A nanobody against a SnoaL-like protein

The starting design is a nanobody that lays all three CDR loops against a SnoaL-like domain-containing protein from a Deltaproteobacteria bacterium. All structures and outcomes here come from a prediction model rather than measurement, and real binding may differ.

Target: MVPARSSTREPAMKQNDTSERNKAIVRALYEAYNRRDYEAAFAHKAEDYTIEVTGTSWVSGRFQGRDYVRHELLPRVFPEGVTFRLRNLVAEGDVVMAEWENEAHRGGSVYRGRAVEVFEFDGDKIKRVRAYVDPAPQMAFFGEQPPASR

Starting nanobody: QVQLQESGGGLVQAGGSLRLSCAASGRTSNINTMGWFRQAPGKEREFVTAIRWFDGLTNYADSVKGRFTISRDNAKNTAYLQMNSLKPEDTAVYYCAGTLFGFRLRAEYVDYWGQGTQVTVSS

Predicted starting complex, target first:
């Protein structure tokens, strides 16, 4: 016989409610990217959050800091913005996994990527992101070195 | 900004070993890759090796594979280059390099350079 568990307090969301809230945050994040609302897109990212991007292209690596990623990295990677098409969104507890395709324009060329992005939450803030990006189109479009447009 | 300080260069007989260090200081949190280039007299600076900071992925020039090993100590923000089985053709000034982006380093895309340390391998 397994003893029943009970809570004498309901200050924290139940597991299913937490997953649904976290999915809603992630869905809204992509919608915000799609309308170029970066304040909204970064609103639930922790100040010290990190993002890892797979591959060995110049956009691949680990980057830290909400303000750094928003103001320094993102304009350099996607100077003309990026649009996401969300395919699947699943969650378990503090983890959300989003499968998507994206499209971005750069100097008359078009990048089309696909990935699974894993979001790890600390409360209602995104603390860590891992983007498992298809490496072939990533390398073909971005290459090994950043563009010389400085 | 970021400063890179090399140490460990010197004179060594062929077949010997040296260990170089490169300590990074300043705003280092977003250095993606560190490594070494070298420049012999009359030649262009050439890639030697690199290590990606967060996961330790390494890349070596063919001329040094099996003889040189790059490593890092994240707590000290320091990269190390163990150079074994040294040859006279390894004689060069060795420059520590750091980049904000990328893994496969090219000299024209390096964001931060050290001042260089001389390695001389006598026959």
């Amino acid at each position: 016989m397994v003893p029943a568990r009970s809570s004498t307090r309901e200050p924290a969301m139940k597991q299913n409610d937490t997953s649904e809230r976290n999915k809603a945050i992630v869905r809204a994040l992509y919608e915000a990217y799609n309308r170029r609302d970066y304040e909204a897109a970064f609103a639930h990212k922790a100040e010290d959050y990190t993002i890892e991007v797979t591959g060995t292209s110049w956009v691949s690596g680990r980057f830290q800091g909400r303000d750094y990623v928003r103001h320094e990295l993102l304009p350099r990677v996607f100077p003309e913005g990026v649009t996401f098409r969300l395919r699947n969104l699943v969650a378990e507890g503090d983890v959300v996994m989003a499968e998507w395709e994206n499209e971005a324009h750069r100097g008359g060329s078009v990048y089309r990527g696909r990935a699974v992005e894993v979001f790890e939450f600390d409360g209602d803030k995104i603390k860590r992101v891992r983007a498992y990006v298809d490496p072939a189109p990533q390398m073909a479009f971005f290459g090994e070195q950043p563009p010389a447009s400085r | 900004q970021v400063q890179l300080q090399e140490s460990g260069g010197g004179l060594v007989q062929a077949g010997g070993s040296l260990r170089l260090s490169c300590a990074a200081s300043g705003r280092t949190s977003n250095i993606n890759t560190m490594g070494w280039f070298r420049q012999a007299p009359g030649k262009e600076r050439e890639f030697v090796t690199a290590i990606r900071w967060f996961d330790g992925l390494t890349n070596y020039a063919d001329s040094v594979k099996g003889r040189f090993t790059i490593s890092r100590d994240n707590a000290k923000n320091t990269a190390y280059l163990q150079m074994n089985s040294l040859k006279p053709e390894d004689t060069a000034v060795y420059y520590c390099a750091g980049t904000l982006f990328g893994f496969r380093l090219r000299a024209e895309y390096v964001d931060y350079w050290g001042q260089g340390t001389q390695v001389t391998v006598s026959s």

Numbering runs sequentially along each chain, without an antibody scheme. In CDR1, N30 hydrogen-bonds to the backbone of target Q64 and rests against Y68. In CDR2, R52 hydrogen-bonds to the backbone of target G55, while F54 lies across target strand residues E52, G61 and R62.

In CDR3, F101 nestles among target W58, F63, L73 and R76, and F103 meets target T56. R104 forms a salt bridge with target E144 and a backbone hydrogen bond to Q145. R106 leans on target Q145, and Y109 on Q145 and P146.

Every mutation is in the nanobody, and each mutant is built from and compared with the incumbent, the best design so far.

1. Q: What does N30F do in CDR1? A: The mutant ranks far worse. Asparagine bonds to the backbone of target Q64 beside Y68, whereas with phenylalanine the model cannot place the nanobody reliably. The ring is probably too bulky, and it cannot form that hydrogen bond.

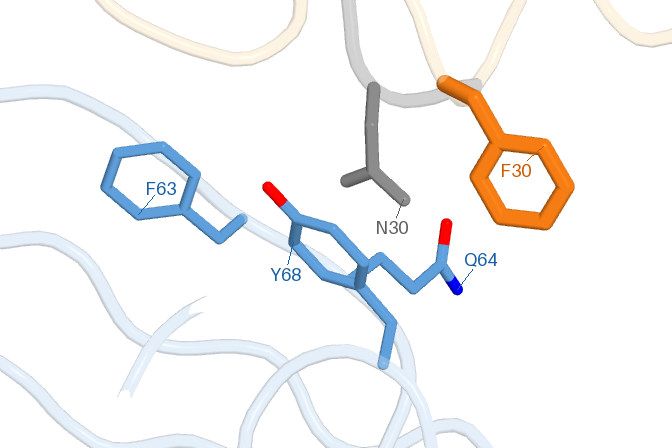
N30F near target F63, Q64 and Y68, with the old side chain gray, the new one orange and target residues blue. The close-ups each come from a single predicted structure, whose polar contacts are dashed; the text counts only contacts that most of the models share.

2. Q: How does R106P fare in CDR3? A: It ranks far worse. Arginine lies against target Q145, but proline leaves the docking uncertain. Proline restricts the backbone and removes its amide hydrogen, which may distort the loop.

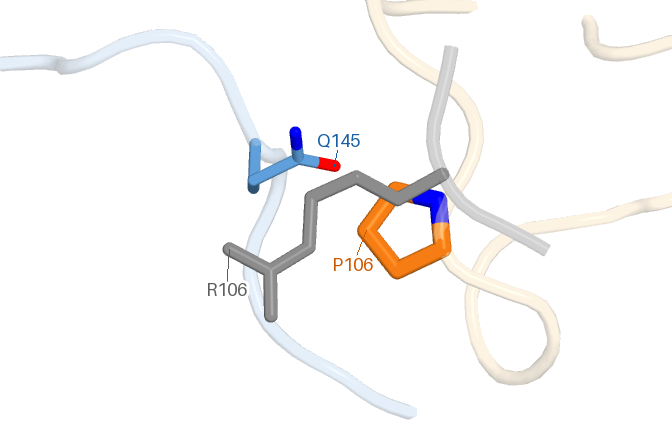
R106P beside target Q145.

3. Q: What about S29D, I31L and R106K together? A: This mutant ranks better and becomes the incumbent. D29 grazes target R62 and Q64, where serine had no lasting contact, and position 31 stays off the interface. K106 preserves arginine's positive charge and its contact with target Q145. No single mutation can take the credit.

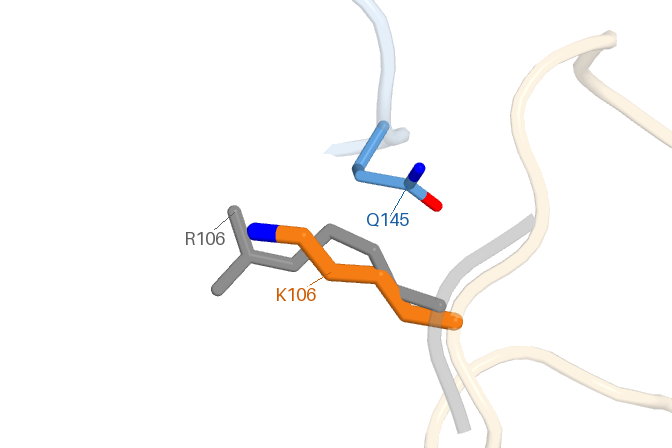
R106K beside target Q145.

4. Q: What follows from F54H, G102K and Y109W? A: They rank far worse, with no dependable binding mode. F54, on the target's strands, becomes more polar. G102, which skims target S57, W58 and E144, gains a long charged side chain, and Y109 grows beside target Q145 and P146. Any of these could be responsible.

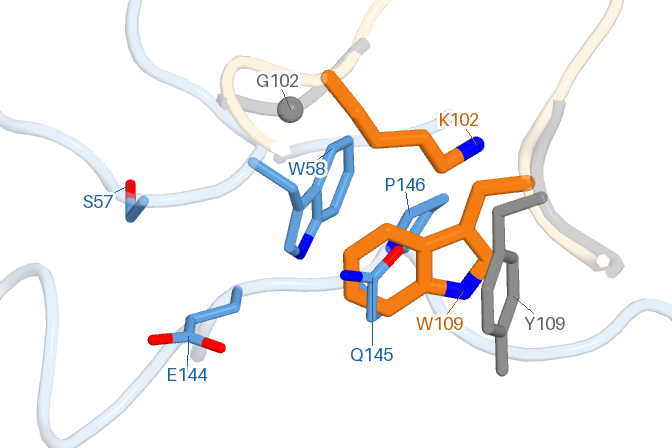
Y109W and G102K, laid onto the earlier design's pose, with target S57, W58, E144, Q145 and P146.

5. Q: How do D29T and E108G compare? A: The pair ranks better and is carried forward. Threonine settles against target Q64, which aspartate only brushed, although nanobody N32 loses a hydrogen bond it had been making to the backbone of target R62. Neither residue at 108 steadily touches the target. Closer CDR1 packing may help, but so may the lost negative charges or a more flexible CDR3.

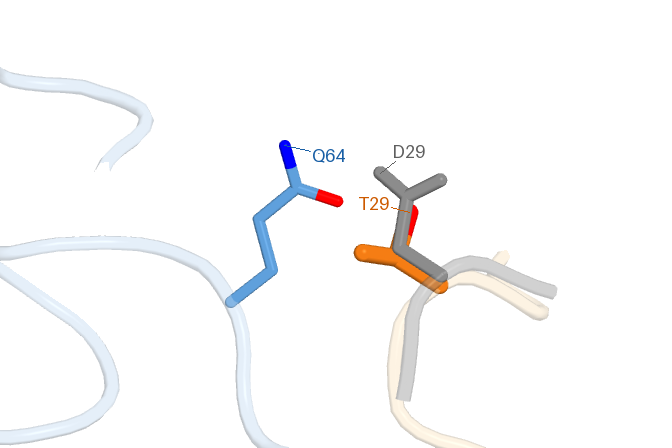
D29T beside target Q64.

6. Q: What happens with N30V and R104N? A: The mutant ranks worse. Valine still meets target Y68 but loses the hydrogen bond to Q64, and nanobody T29 also slips off Q64. N104 keeps arginine's contacts and hydrogen-bonds to target E144, though without a positive charge. A new salt bridge between nanobody R27 and target E72 evidently does not compensate.

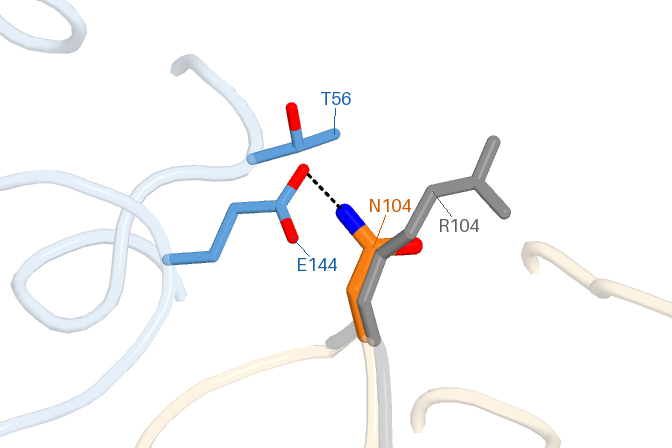
R104N near target T56 and E144.

7. Q: And R52S, G102M and K106H? A: Together they rank far worse, and no trustworthy complex emerges. Serine is probably too short to reproduce the bond from R52 to target G55, and methionine adds bulk near target S57 and W58. Histidine replaces a lysine that now only grazes target Q145. Their effects cannot be separated.

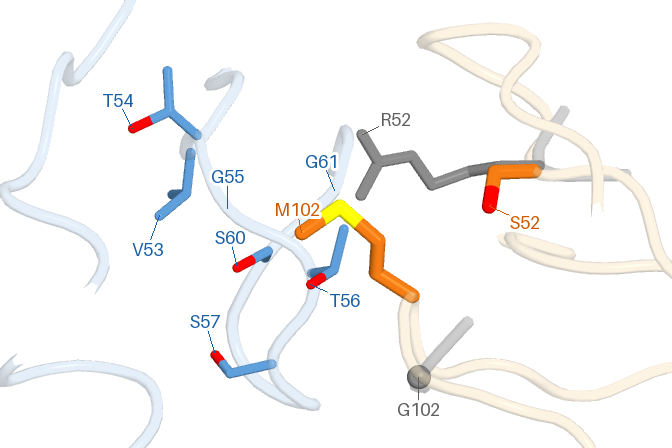
G102M and R52S, laid onto the earlier design's pose, with target V53, T54, G55, T56, S57, S60 and G61.

8. Q: What does G102L do alone? A: Leucine ranks far worse. Glycine makes only glancing contact with target S57, W58 and E144, yet replacing it unsettles the whole predicted arrangement. There may be no room for a side chain, or the turn between nanobody F101 and F103 may need glycine's backbone freedom.

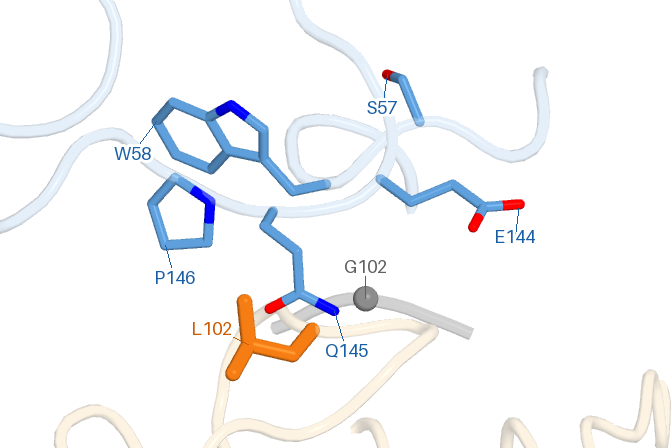
G102L among target S57, W58, E144, Q145 and P146.

9. Q: Where does F54V stand in CDR2? A: It ranks far worse, and the nanobody's position becomes unclear. Phenylalanine covers target E52, G61 and R62. Glycine leaves a strand's backbone exposed, so this patch plausibly suits a broad, flat ring that valine cannot imitate.

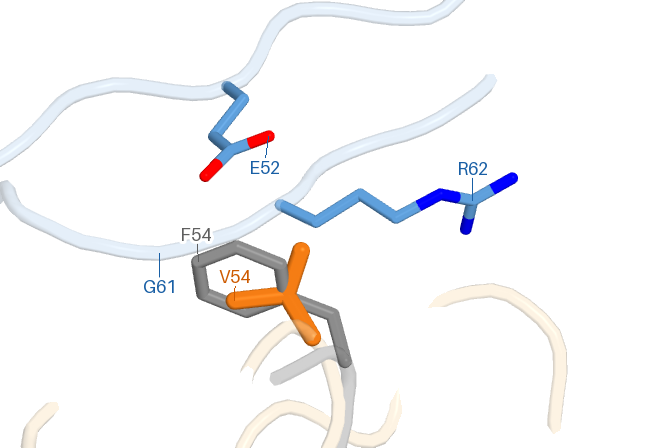
F54V against target E52, G61 and R62.

10. Q: How about R104Q? A: This mutant ranks far worse. Glutamine keeps both the packing against target E144 and the backbone bond to Q145, so the contacts do not explain the drop. Losing a positive charge beside E144 may matter, although the mutant containing neutral N104 suffers less.

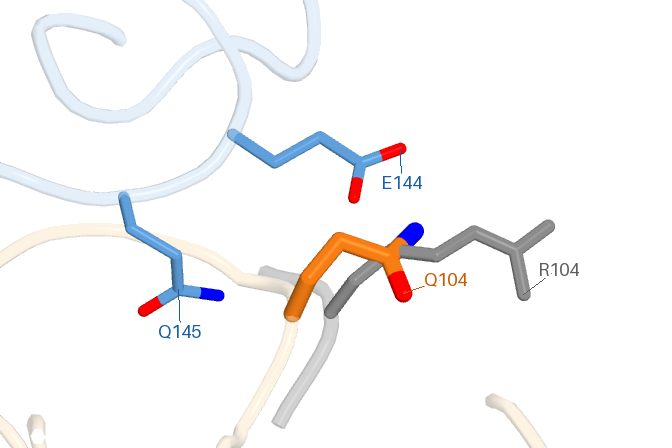
R104Q beside target E144 and Q145.

11. Q: What is the effect of R52Y? A: Tyrosine ranks far worse. Arginine hydrogen-bonds to the backbone of target G55, and without it the model finds no convincing placement. A rigid ring presumably cannot match the reach and geometry of arginine's hydrogen-bond donors.

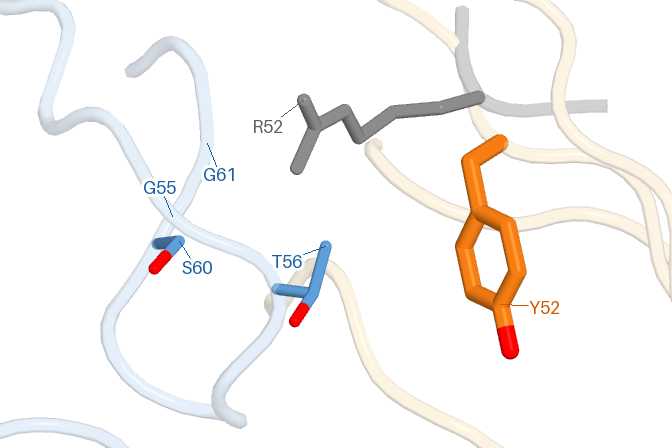
R52Y near target G55, T56, S60 and G61.

12. Q: What comes of N30I, F54T and G102D? A: The combination ranks far worse and docks unreliably. It removes the side chain that bonds to target Q64, the ring over target G61 and the glycine near target W58. Each position has already proved sensitive to a single mutation, so all three may contribute.

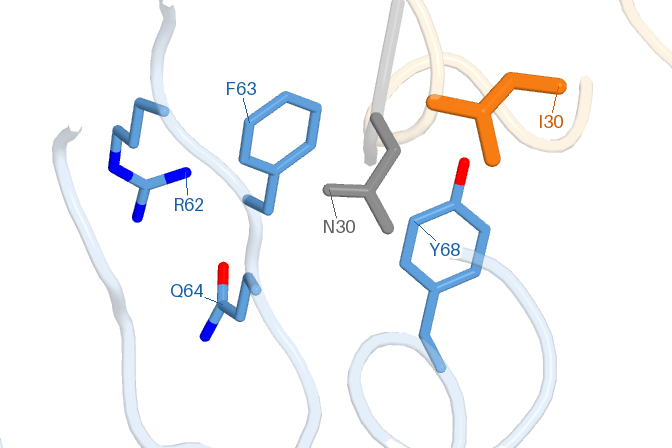
N30I, laid onto the earlier design's pose, with target R62, F63, Q64 and Y68.

13. Q: What if T29S, L31I and K106R restore three starting residues? A: The result ranks worse. Serine, lacking threonine's methyl group, only skims target Q64. Position 31 stays out of contact, and arginine meets target Q145 more fully than lysine does. Since G108 remains, the incumbent's trio matters as a group, perhaps through the packing of T29.

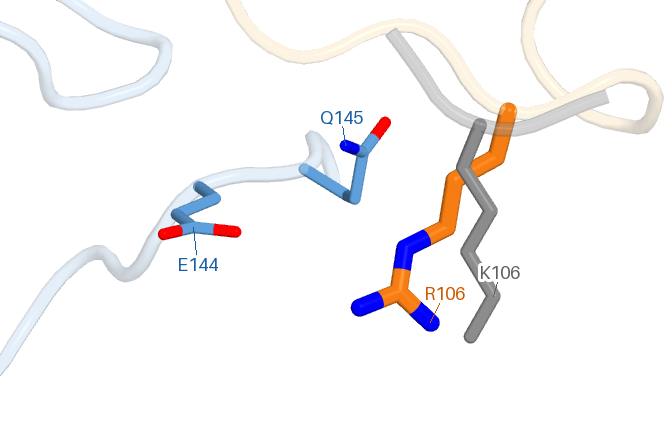
K106R near target E144 and Q145.

14. Q: How do F54L and Y109F perform? A: They rank far worse, leaving the complex poorly defined. Leucine offers no flat face to target E52, G61 and R62, and phenylalanine drops the hydroxyl from the ring beside target Q145 and P146. F54V makes position 54 the likelier cause, but Y109F is not tested alone.

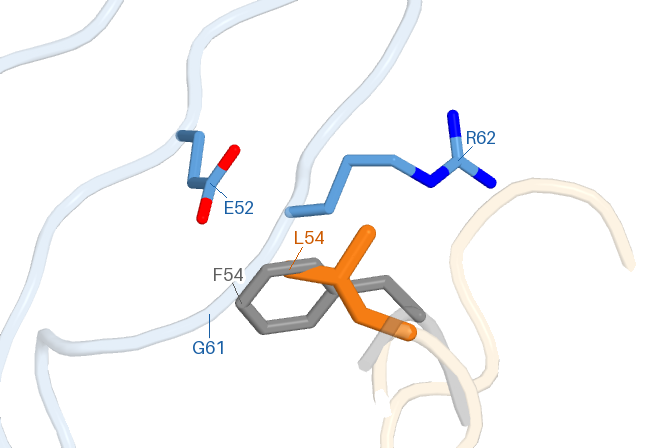
F54L against target E52, G61 and R62.

15. Q: What about R52E, L57K and R104F? A: This trio ranks far worse, with no credible placement. Glutamate cannot donate arginine's hydrogen bond to target G55, and phenylalanine removes the charge beside target E144. Lysine replaces a leucine that only brushes target T56. Losing either arginine could be enough.

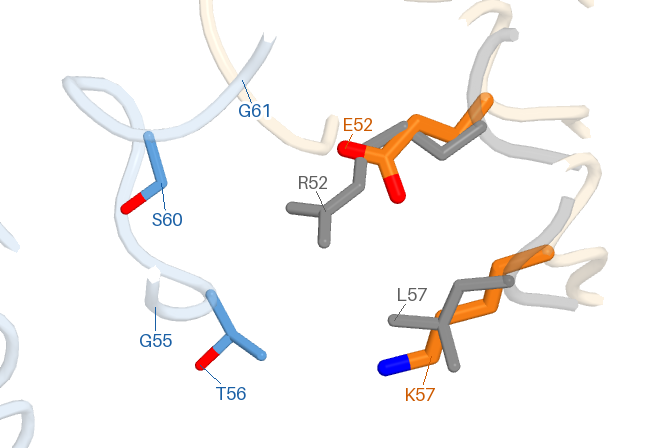
R52E and L57K near target G55, T56, S60 and G61.

16. Q: What do L57I and K106E do? A: The pair ranks far worse, and the docking is again uncertain. The original residues touch target T56 and Q145 only lightly. Glutamate may be repelled by nearby target E144, though isoleucine's branching could also disturb CDR2.

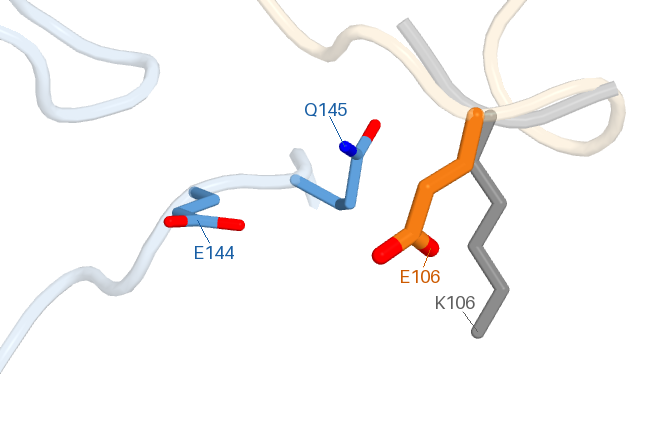
K106E, laid onto the earlier design's pose, with target E144 and Q145.

17. Q: How does N32Q fare in CDR1? A: It ranks better and becomes the incumbent. Asparagine only grazes target S60, G61 and R62, whereas glutamine hydrogen-bonds to the backbone of R62 and rests against F63. One extra methylene apparently brings the amide within reach, restoring the bond lost in mutant 5.

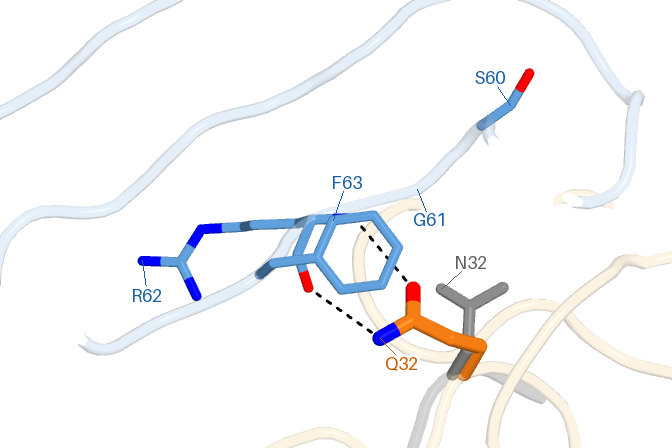
N32Q near target S60, G61, R62 and F63.

Mutant 17 is the best design overall. It carries S29T, I31L, N32Q, R106K and E108G, ranks far better than the start, and has a confidently predicted interface.

Final nanobody: QVQLQESGGGLVQAGGSLRLSCAASGRTTNLQTMGWFRQAPGKEREFVTAIRWFDGLTNYADSVKGRFTISRDNAKNTAYLQMNSLKPEDTAVYYCAGTLFGFRLKAGYVDYWGQGTQVTVSS

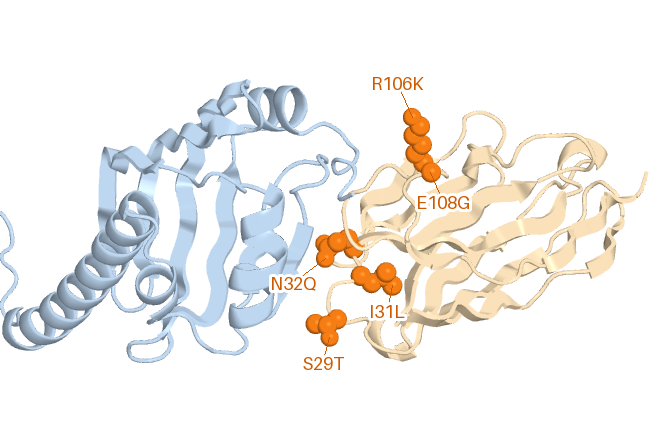
The final complex, with the target pale blue, the nanobody pale orange and side chains that differ from the start as orange spheres.

What does this target want? Along its strand from R62 to Q64, the predictions favor polar CDR1 side chains of the right length: amides at N30 and Q32 to bond to the backbone, and probably T29 to pack beside them. In CDR2 they favor a long hydrogen-bond donor, R52, for target G55 and a flat hydrophobic ring, F54, over target G61.

In CDR3 they favor glycine at 102 and arginine at 104, facing target E144, with a positive residue tolerated at 106. F101, F103 and Y109 supply aromatic packing, although the first two are never varied and the third never alone.

The predictions argue against hydrophobic replacements for N30, smaller side chains at 54, any added bulk at 102, removing R52 or R104, and proline or possibly a negative charge at 106.